# Nanobody substitutions against a Bacteroides DUF4406 protein

The target is a DUF4406 domain-containing protein from Bacteroides, or possibly one domain of it: MNKSVYISLPITGIPHQYVKRKSDLIKKALKQKGYIPISPLEISPEPDKPISYYMGRDIMALLECQAVFFCRGWEKSNGCLLEYHAAQIYGLELIFEEGTEKSLEKVQNAFCSHCGSASVCNRHTQLRGGCQSLLLFTFKVEEALWNK

The starting nanobody, numbered sequentially rather than by an antibody scheme, is: QVQLVESGGGSVQAGGSLRLSCAASGRTFSIYLVAWFRQAPGKERENVAVINLDDGDTYYAESVKGRFTISRDNAKNTVYLQMNSLKPEDTAVYYCAANTKRYQRHVTEETYDYWGQGTQVTVSS

Structure prediction before any mutation:
């Protein structure tokens, strides 16, 4: 049985022809490696639905997969960040597009920086397996965004 | 509520350069995306470049990638399309368009709210 992989790519606010082209390239590459790619563009192809429709269906599809493939730019997308944390919490395999390793480090370092601060998060040293729990991260994300 | 005026079109020899300008007026603070489209005779209109005015991200059609550069001057409310290494295939009427709706899942040609009148670019052999 081939492993199913959800494609986490930025969609909202991006010209659709570029999103579709990226999705098609990723699907082709994943198929060549023996994966079964699941693209959010096929999950919810309709335009003009509310965010709850898209994200609800996307998270449902993601949680049925065995892995998630994160595309370049994922760290700047609210949808991809939600998908990252869902995949992390539920123990899905995380696969990153080549050249996004620094983006992952930035997200993890931002979380660790907030955890190392008394005002943001004080649990990173108490969590087995590093800073992969979302509990304290979600408490302090808003403060960090406002201070930028 | 937003008006867009293109300028900078004209005739140029293959291999040459042109710079198009898209000057915005009216409620310019509401503009989220600015795009350049082009339509050659007998062909469908196509998007060639887009700039996101909130974060500066840019997107290009493959046919122009590496040759065209979209940029902005916020002080002048103007977006530019620098077209280098021009080919006869780039001959078209070029349109500037603005999208004022953030958070659309499907950003397509139909989602652009405001359009300029177009400017002709002709590239001769």
């Amino acid at each position: 049985m081939n492993k199913s992989v959800y494609i986490s790519l930025p969609i909202t606010g991006i010209p659709h022809q570029y999103v579709k082209r990226k999705s098609d390239l990723i699907k082709k590459a994943l198929k060549q490696k023996g994966y079964i790619p699941i693209s959010p563009l096929e999950i919810s192809p309709e335009p003009d639905k509310p965010i709850s429709y898209y994200m609800g269906r996307d998270i449902m599809a993601l949680l049925e997969c065995q892995a998630v493939f994160f595309c370049r730019g994922w760290e700047k997308s609210n949808g991809c960040l939600l998908e990252y944390h869902a995949a992390q919490i539920y123990g899905l395999e995380l696969i990153f597009e080549e050249g996004t390793e620094k983006s992952l480090e930035k997200v993890q370092n931002a979380f660790c920086s907030h955890c190392g601060s008394a005002s943001v998060c004080n649990r990173h040293t108490q969590l087995r397996g590093g800073c992969q729990s979302l509990l304290l991260f979600t408490f302090k994300v808003e403060e960090a965004l406002w201070n930028k | 509520q937003v008006q867009l005026v293109e300028s900078g079109g004209g005739s140029v020899q293959a291999g040459g350069s042109l710079r198009l300008s898209c000057a915005a007026s009216g409620r310019t603070f509401s503009i989220y995306l600015v795009a350049w489209f082009r339509q050659a005779p007998g062909k469908e209109r196509e998007n060639v470049a887009v700039i996101n005015l909130d974060d500066g991200d840019t997107y290009y059609a493959e046919s122009v990638k590496g040759r065209f550069t979209i940029s902005r001057d916020n002080a002048k409310n103007t977006v530019y399309l620098q077209m280098n290494s021009l080919k006869p295939e780039d001959t078209a009427v070029y349109y500037c368009a603005a999208n004022t709706k953030r958070y659309q899942r499907h950003v397509t040609e139909e989602t652009y709210d405001y359009w300029g009148q177009g400017t002709q670019v002709t590239v001769s052999s």

The site centers on the target's loop from Ile11 to Pro15 and the helix that follows, bearing His16 and Tyr18. Beside them lie a loop from Ser44 to Pro50 and helical residues including Leu41, Ile51, Tyr54 and Asp58.

All structures and binding outcomes here are predicted, not measured. Each candidate is built from and compared with the baseline, the best design so far.

## 1. L33F

The binder's Leu33, in CDR1, only grazes target Gly13. With L33F, predicted affinity falls, so the baseline stands. Phenylalanine contacts target Gly13, Ile14 and Pro15, but binder Tyr32 loses its hydrogen bond to the Gly13 backbone and binder Tyr59 leaves Pro15. The ring may crowd its neighbors.

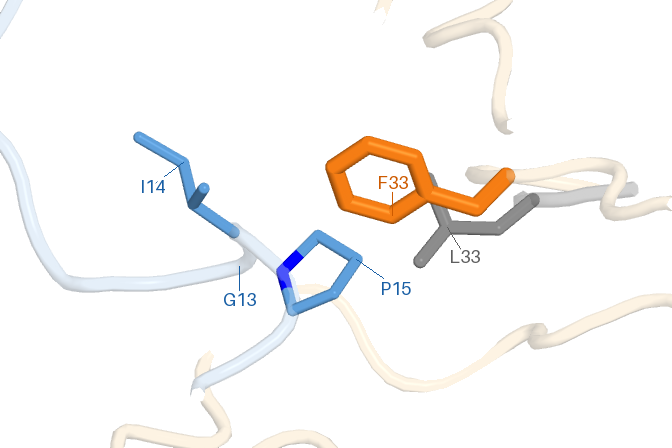
L33F beside target Gly13, Ile14 and Pro15, with the old side chain gray, the new one orange and target residues blue. The close-ups each come from a single predicted structure, whose polar contacts are dashed; only those that persist from model to model count as bonds in the text.

## 2. L33R and Y59N

Binder Leu33 becomes arginine, and Tyr59, a CDR2 residue resting on target Ile14, Pro15 and Tyr18, becomes asparagine. The predicted result is a large setback, and neither substitution is kept. No reliable binding mode emerges. Polar groups may suit this largely nonpolar patch poorly.

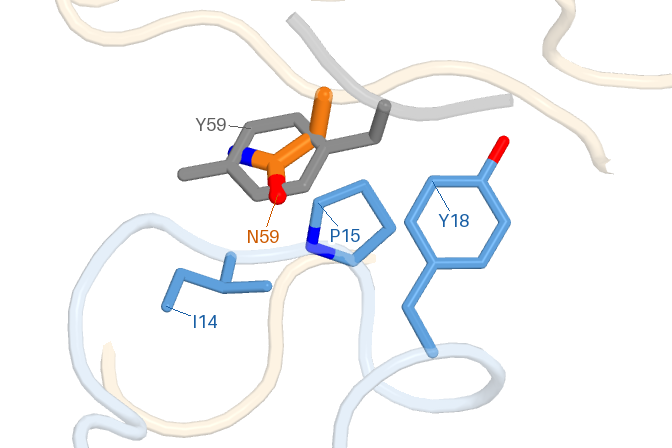
Y59N with target Ile14, Pro15 and Tyr18.

## 3. V50I and R105G

In the binder's CDR2, Val50 touches target Pro15. In its CDR3, Arg105 lies against target Ile11 and Tyr54 and forms a salt bridge with Asp58. Substituting isoleucine and glycine, respectively, is predicted to be very unfavorable, and the baseline stays. The complex cannot be modelled confidently. Glycine supplies neither charge nor side-chain packing, though V50I may also contribute.

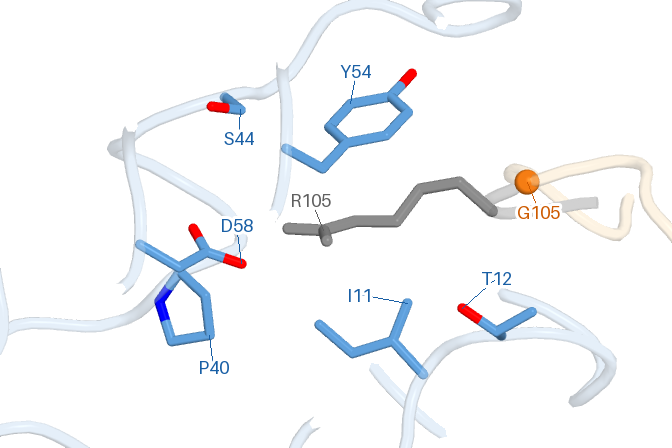
R105G, laid onto the baseline pose, with target Ile11, Tyr54 and Asp58.

## 4. Y59T and R105S

Small hydroxyl-bearing residues replace binder Tyr59, over target Ile14, Pro15 and Tyr18, and binder Arg105, the partner of target Asp58. This mutant should bind far less avidly than the baseline and is dropped. Its placement is uncertain, and both side chains are probably too short to replace the original contacts.

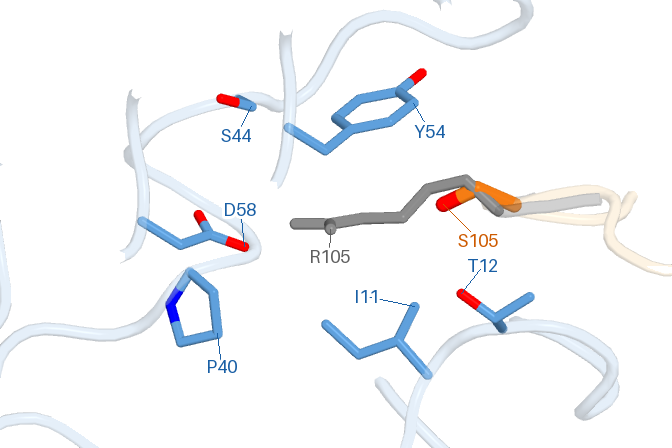
R105S, laid onto the baseline pose, with target Ile11, Tyr54 and Asp58.

## 5. L33I and V107T

L33I accompanies a substitution at binder Val107, a CDR3 residue that covers target Gly13, Ile14 and Pro15 and makes a backbone-to-backbone hydrogen bond with His16. Should the binder carry both, its affinity is expected to fall sharply, so neither is retained. No dependable complex is found, leaving the effect of these modest changes unexplained.

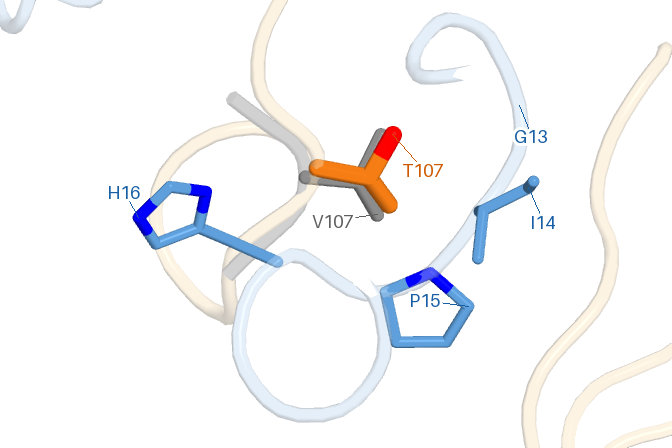
V107T with target Gly13, Ile14, Pro15 and His16.

## 6. V50Y and Y103F

Binder Val50 rests on target Pro15, while Tyr103, in CDR3, brushes target Thr12. With V50Y and Y103F, predicted affinity falls and the baseline remains. Phe103 still brushes Thr12. Tyr50 hydrogen-bonds to the target's Gly13 backbone and contacts Ile14, Pro15 and Tyr18, but binder Tyr32 and Tyr59 lose the same contacts as with L33F. Again, a ring may be displacing its neighbors.

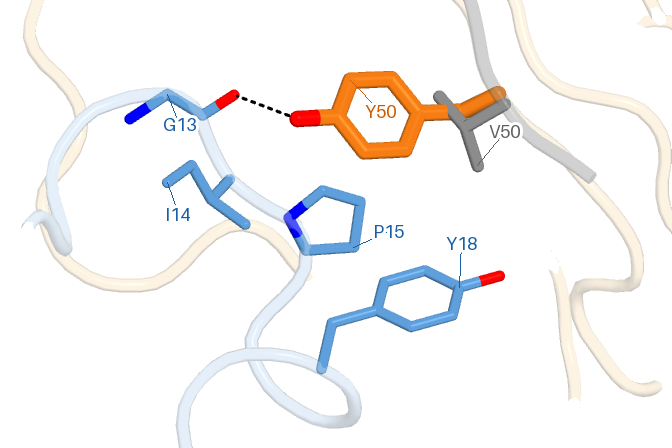
V50Y with target Gly13, Ile14, Pro15 and Tyr18.

## 7. N99H

Binder Asn99, in CDR3, has no persistent contact with the target. N99H is a predicted improvement and enters the baseline. Histidine makes no lasting contact either, and binder Asn47 stops resting on target Tyr18. The contacts do not explain the gain, although an effect on CDR3 shape is possible.

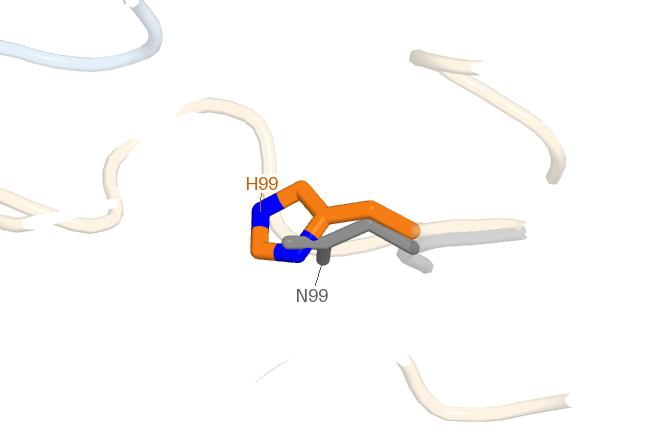
N99H, with no target residue near enough to draw.

## 8. L33Q and T108Q

Binder Leu33 now skims target Gly13 and Pro15, and Thr108, in CDR3, skims target His16. Glutamine at both positions is predicted to be strongly unfavorable and is not kept. Gln33 hydrogen-bonds to the target's Gly13 backbone as binder Tyr32 loses that bond, while Gln108 stays marginal. Exchanging one bond for another does not readily explain so large a drop.

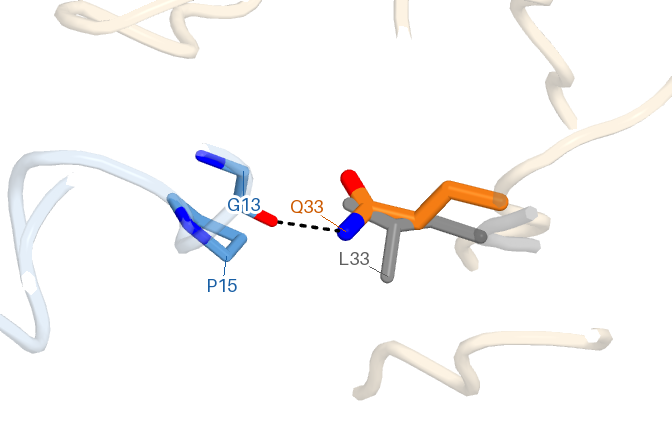
L33Q with target Gly13 and Pro15.

## 9. Y59H and Y112D

Histidine replaces binder Tyr59 over target Ile14, Pro15 and Tyr18, and aspartate replaces CDR3 Tyr112, which lightly touches target Pro15. The mutant should bind much less avidly, so the baseline holds. No trustworthy docking results. Losing both tyrosines may strip nonpolar cover from Pro15, but their roles cannot be separated.

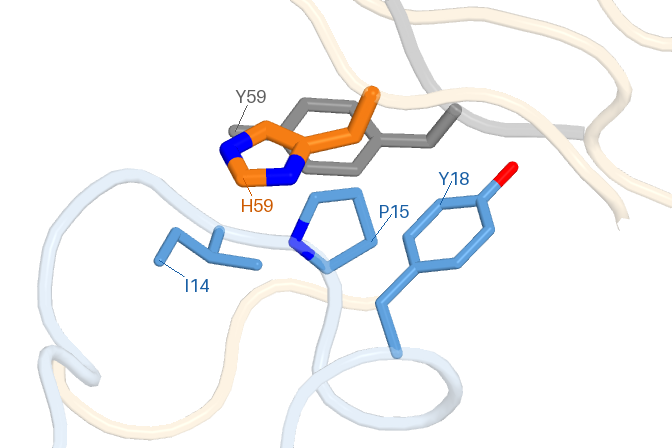
Y59H with target Ile14, Pro15 and Tyr18.

## 10. L33F and T108I

Larger nonpolar residues replace binder Leu33, near target Gly13 and Pro15, and Thr108, near target His16. Should the binder carry both, its predicted affinity drops steeply, and the pair is discarded. Both sit more closely against those residues. However, binder Tyr32 loses its bond to target Gly13, binder Asp57 its salt bridge to target Lys76, and binder Tyr103 its contact with target Thr12. Added bulk may shift the interface.

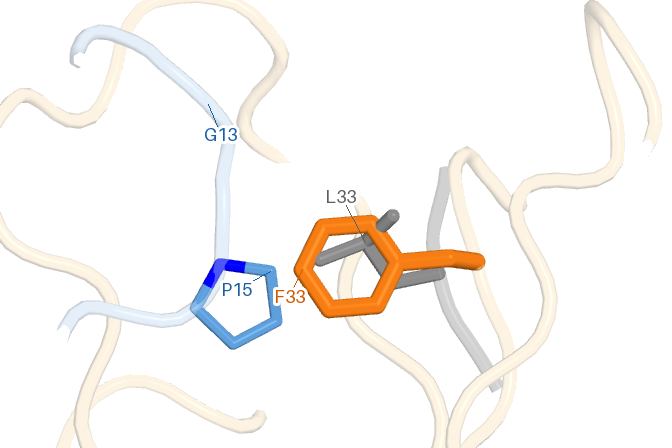
L33F with target Gly13 and Pro15.

## 11. Y32L and H106Y

Binder Tyr32, in CDR1, touches target Gly13 and hydrogen-bonds to its backbone. His106, in CDR3, rests on target His16 and Pro47. With Y32L and H106Y, predicted affinity rises, and both join the baseline.

Leu32 only grazes Gly13, so that hydrogen bond is dispensable in this setting. Tyr106 nestles among target Ile11, His16, Leu41, Pro45, Glu46 and Tyr54 and hydrogen-bonds to the Ser44 backbone. A longer ring with a polar tip plausibly fills this pocket better, though the substitutions are not tested separately.

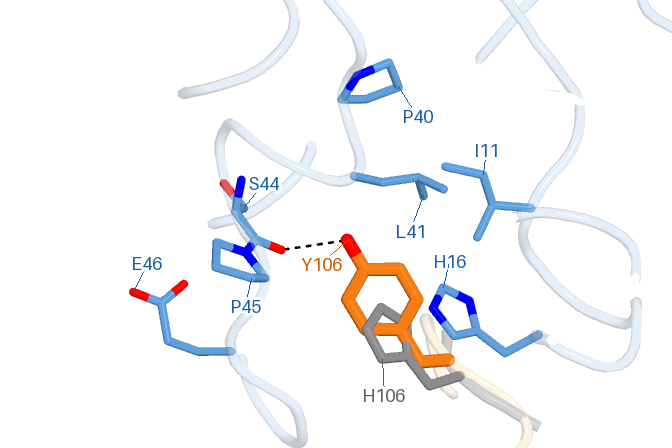
H106Y with target Ile11, His16, Leu41, Ser44, Pro45 and Glu46.

## 12. L33I and T100V

Binder Leu33 now sits against target Gly13, while Thr100, in CDR3, makes no sustained contact. Together, L33I and T100V are a predicted setback, and the baseline is unchanged. Ile33 keeps the Gly13 contact and Val100 gains none. Small gains and losses elsewhere offer no clear cause.

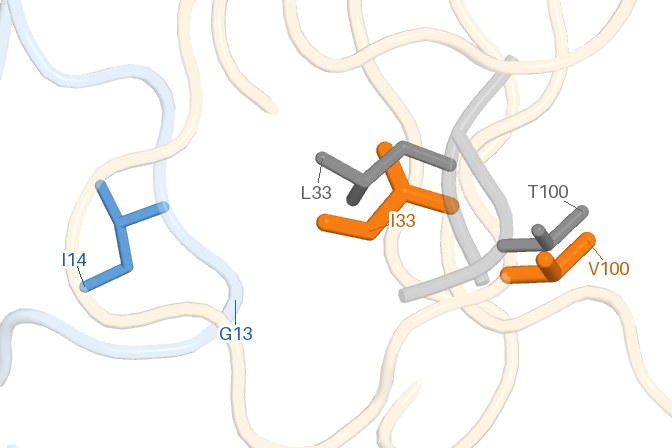
L33I and T100V with target Gly13 and Ile14.

## 13. V107E

Binder Val107 contacts target Ile14 and Pro15 and pairs with the His16 backbone. V107E is predicted to have little effect, so valine stays. Glutamate loses Ile14 but keeps Pro15 and a hydrogen bond to the His16 backbone. The position evidently tolerates a charge, perhaps because those interactions survive.

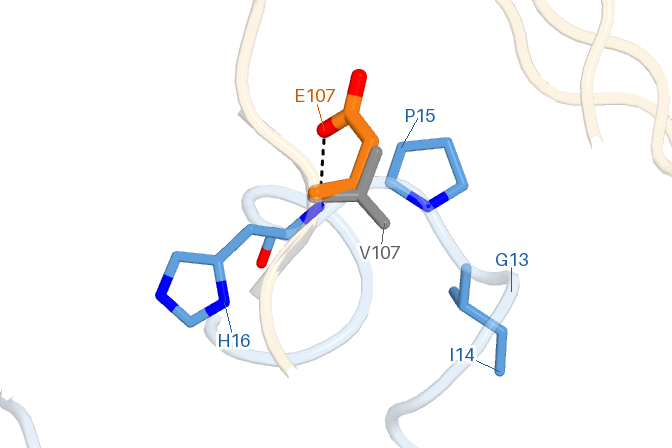
V107E with target Gly13, Ile14, Pro15 and His16.

## 14. R105N

Binder Arg105 still lies along target Ile11 and Tyr54 and pairs with Asp58. The R105N mutant should bind far less avidly than the baseline and is rejected. Asparagine touches Tyr54 and hydrogen-bonds to target Thr12, but loses Ile11 and the salt bridge. This isolated substitution suggests that arginine's reach and charge matter, consistent with the glycine and serine candidates.

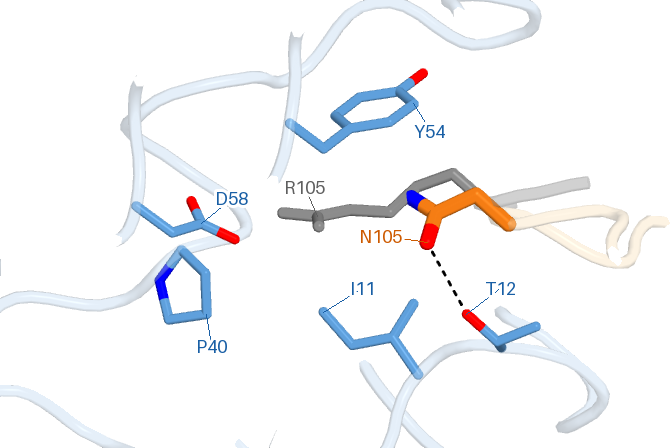
R105N with target Ile11, Thr12, Tyr54 and Asp58.

## 15. R105N and Y106W

Here R105N, at the binder's link to target Asp58, comes with tryptophan in place of binder Tyr106, in the pocket by target Leu41 and Ser44. Should the binder carry both, its affinity is expected to fall greatly, and the baseline stands. No convincing pose is obtained. Because R105N is already costly alone, tryptophan's own effect remains uncertain.

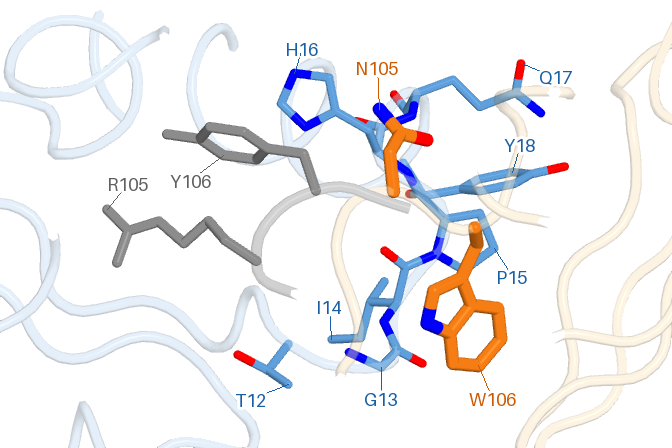
Y106W and R105N, laid onto the baseline pose, with target residues Thr12 through Tyr18.

## 16. R102K and Q104K

In the binder's CDR3, Arg102 brushes target Thr12 and Gln104 hydrogen-bonds to target Asp48. With lysine at both positions, predicted affinity rises, and both are carried forward. Lys102 has no stable contact, whereas Lys104 forms a salt bridge with Asp48. Binder Tyr103 settles against target Thr12, Ile51 and Tyr54, while binder Tyr106 leaves Glu46 and Tyr54. The charge pairing and new packing may explain the gain, but neither substitution is isolated.

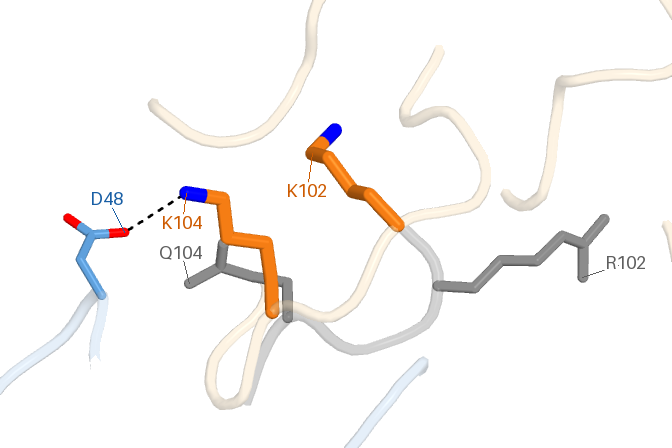
Q104K and R102K with target Asp48.

## 17. Y106V

Binder Tyr106 contacts target Ile11, His16, Leu41 and Pro45 and bonds to the Ser44 backbone. Y106V is a large predicted setback, so tyrosine stays. Valine touches only target His16 and Pro47. It is probably too short to fill the pocket, and it has no hydroxyl to offer Ser44.

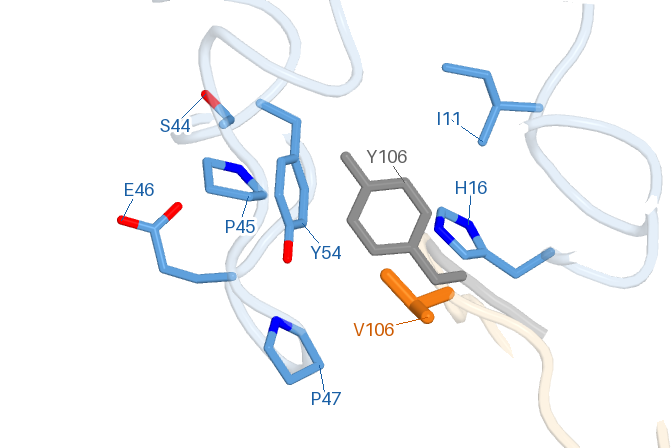
Y106V with target Ile11, His16, Ser44, Pro45 and Pro47.

## What the target wants from a binder

The best design is candidate 16, carrying Y32L, N99H, R102K, Q104K and H106Y: QVQLVESGGGSVQAGGSLRLSCAASGRTFSILLVAWFRQAPGKERENVAVINLDDGDTYYAESVKGRFTISRDNAKNTVYLQMNSLKPEDTAVYYCAAHTKKYKRYVTEETYDYWGQGTQVTVSS

It is predicted to bind far better than the starting nanobody, with a confidently modelled interface.

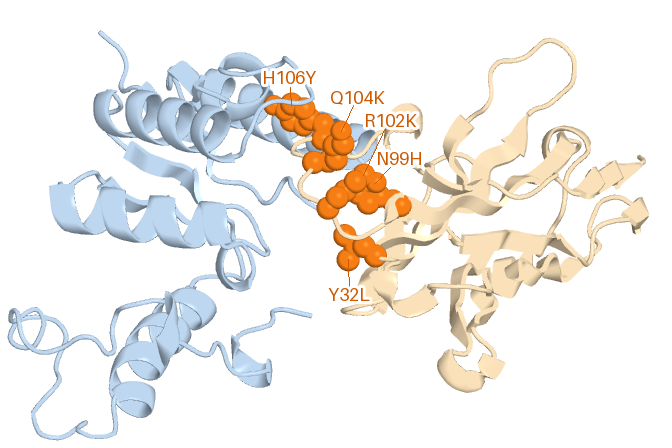
The final complex, with the target pale blue, the binder pale orange and side chains that differ from the start as orange spheres.

The predictions favor an interface led by the binder's CDR3. Position 105 needs arginine's length and charge for target Asp58, and position 106 suits tyrosine, which fills the pocket and reaches the Ser44 backbone. Single substitutions support both conclusions. With less direct evidence, the predictions favor Lys104 opposite target Asp48 and Tyr103 against target Ile51 and Tyr54. Binder His99 helps for reasons the contacts do not reveal.

Over the target's Gly13 to Pro15 stretch, they favor keeping binder Leu33, Val50 and Tyr59, although the latter two are only changed in pairs. Position 107 accepts valine or glutamate, each bonding to the target's His16 backbone.

The predictions argue against short side chains at binder positions 105 and 106 and, more tentatively, against smaller polar residues at 59. They also discourage rings at 33 or 50, where new contacts come at the expense of existing ones.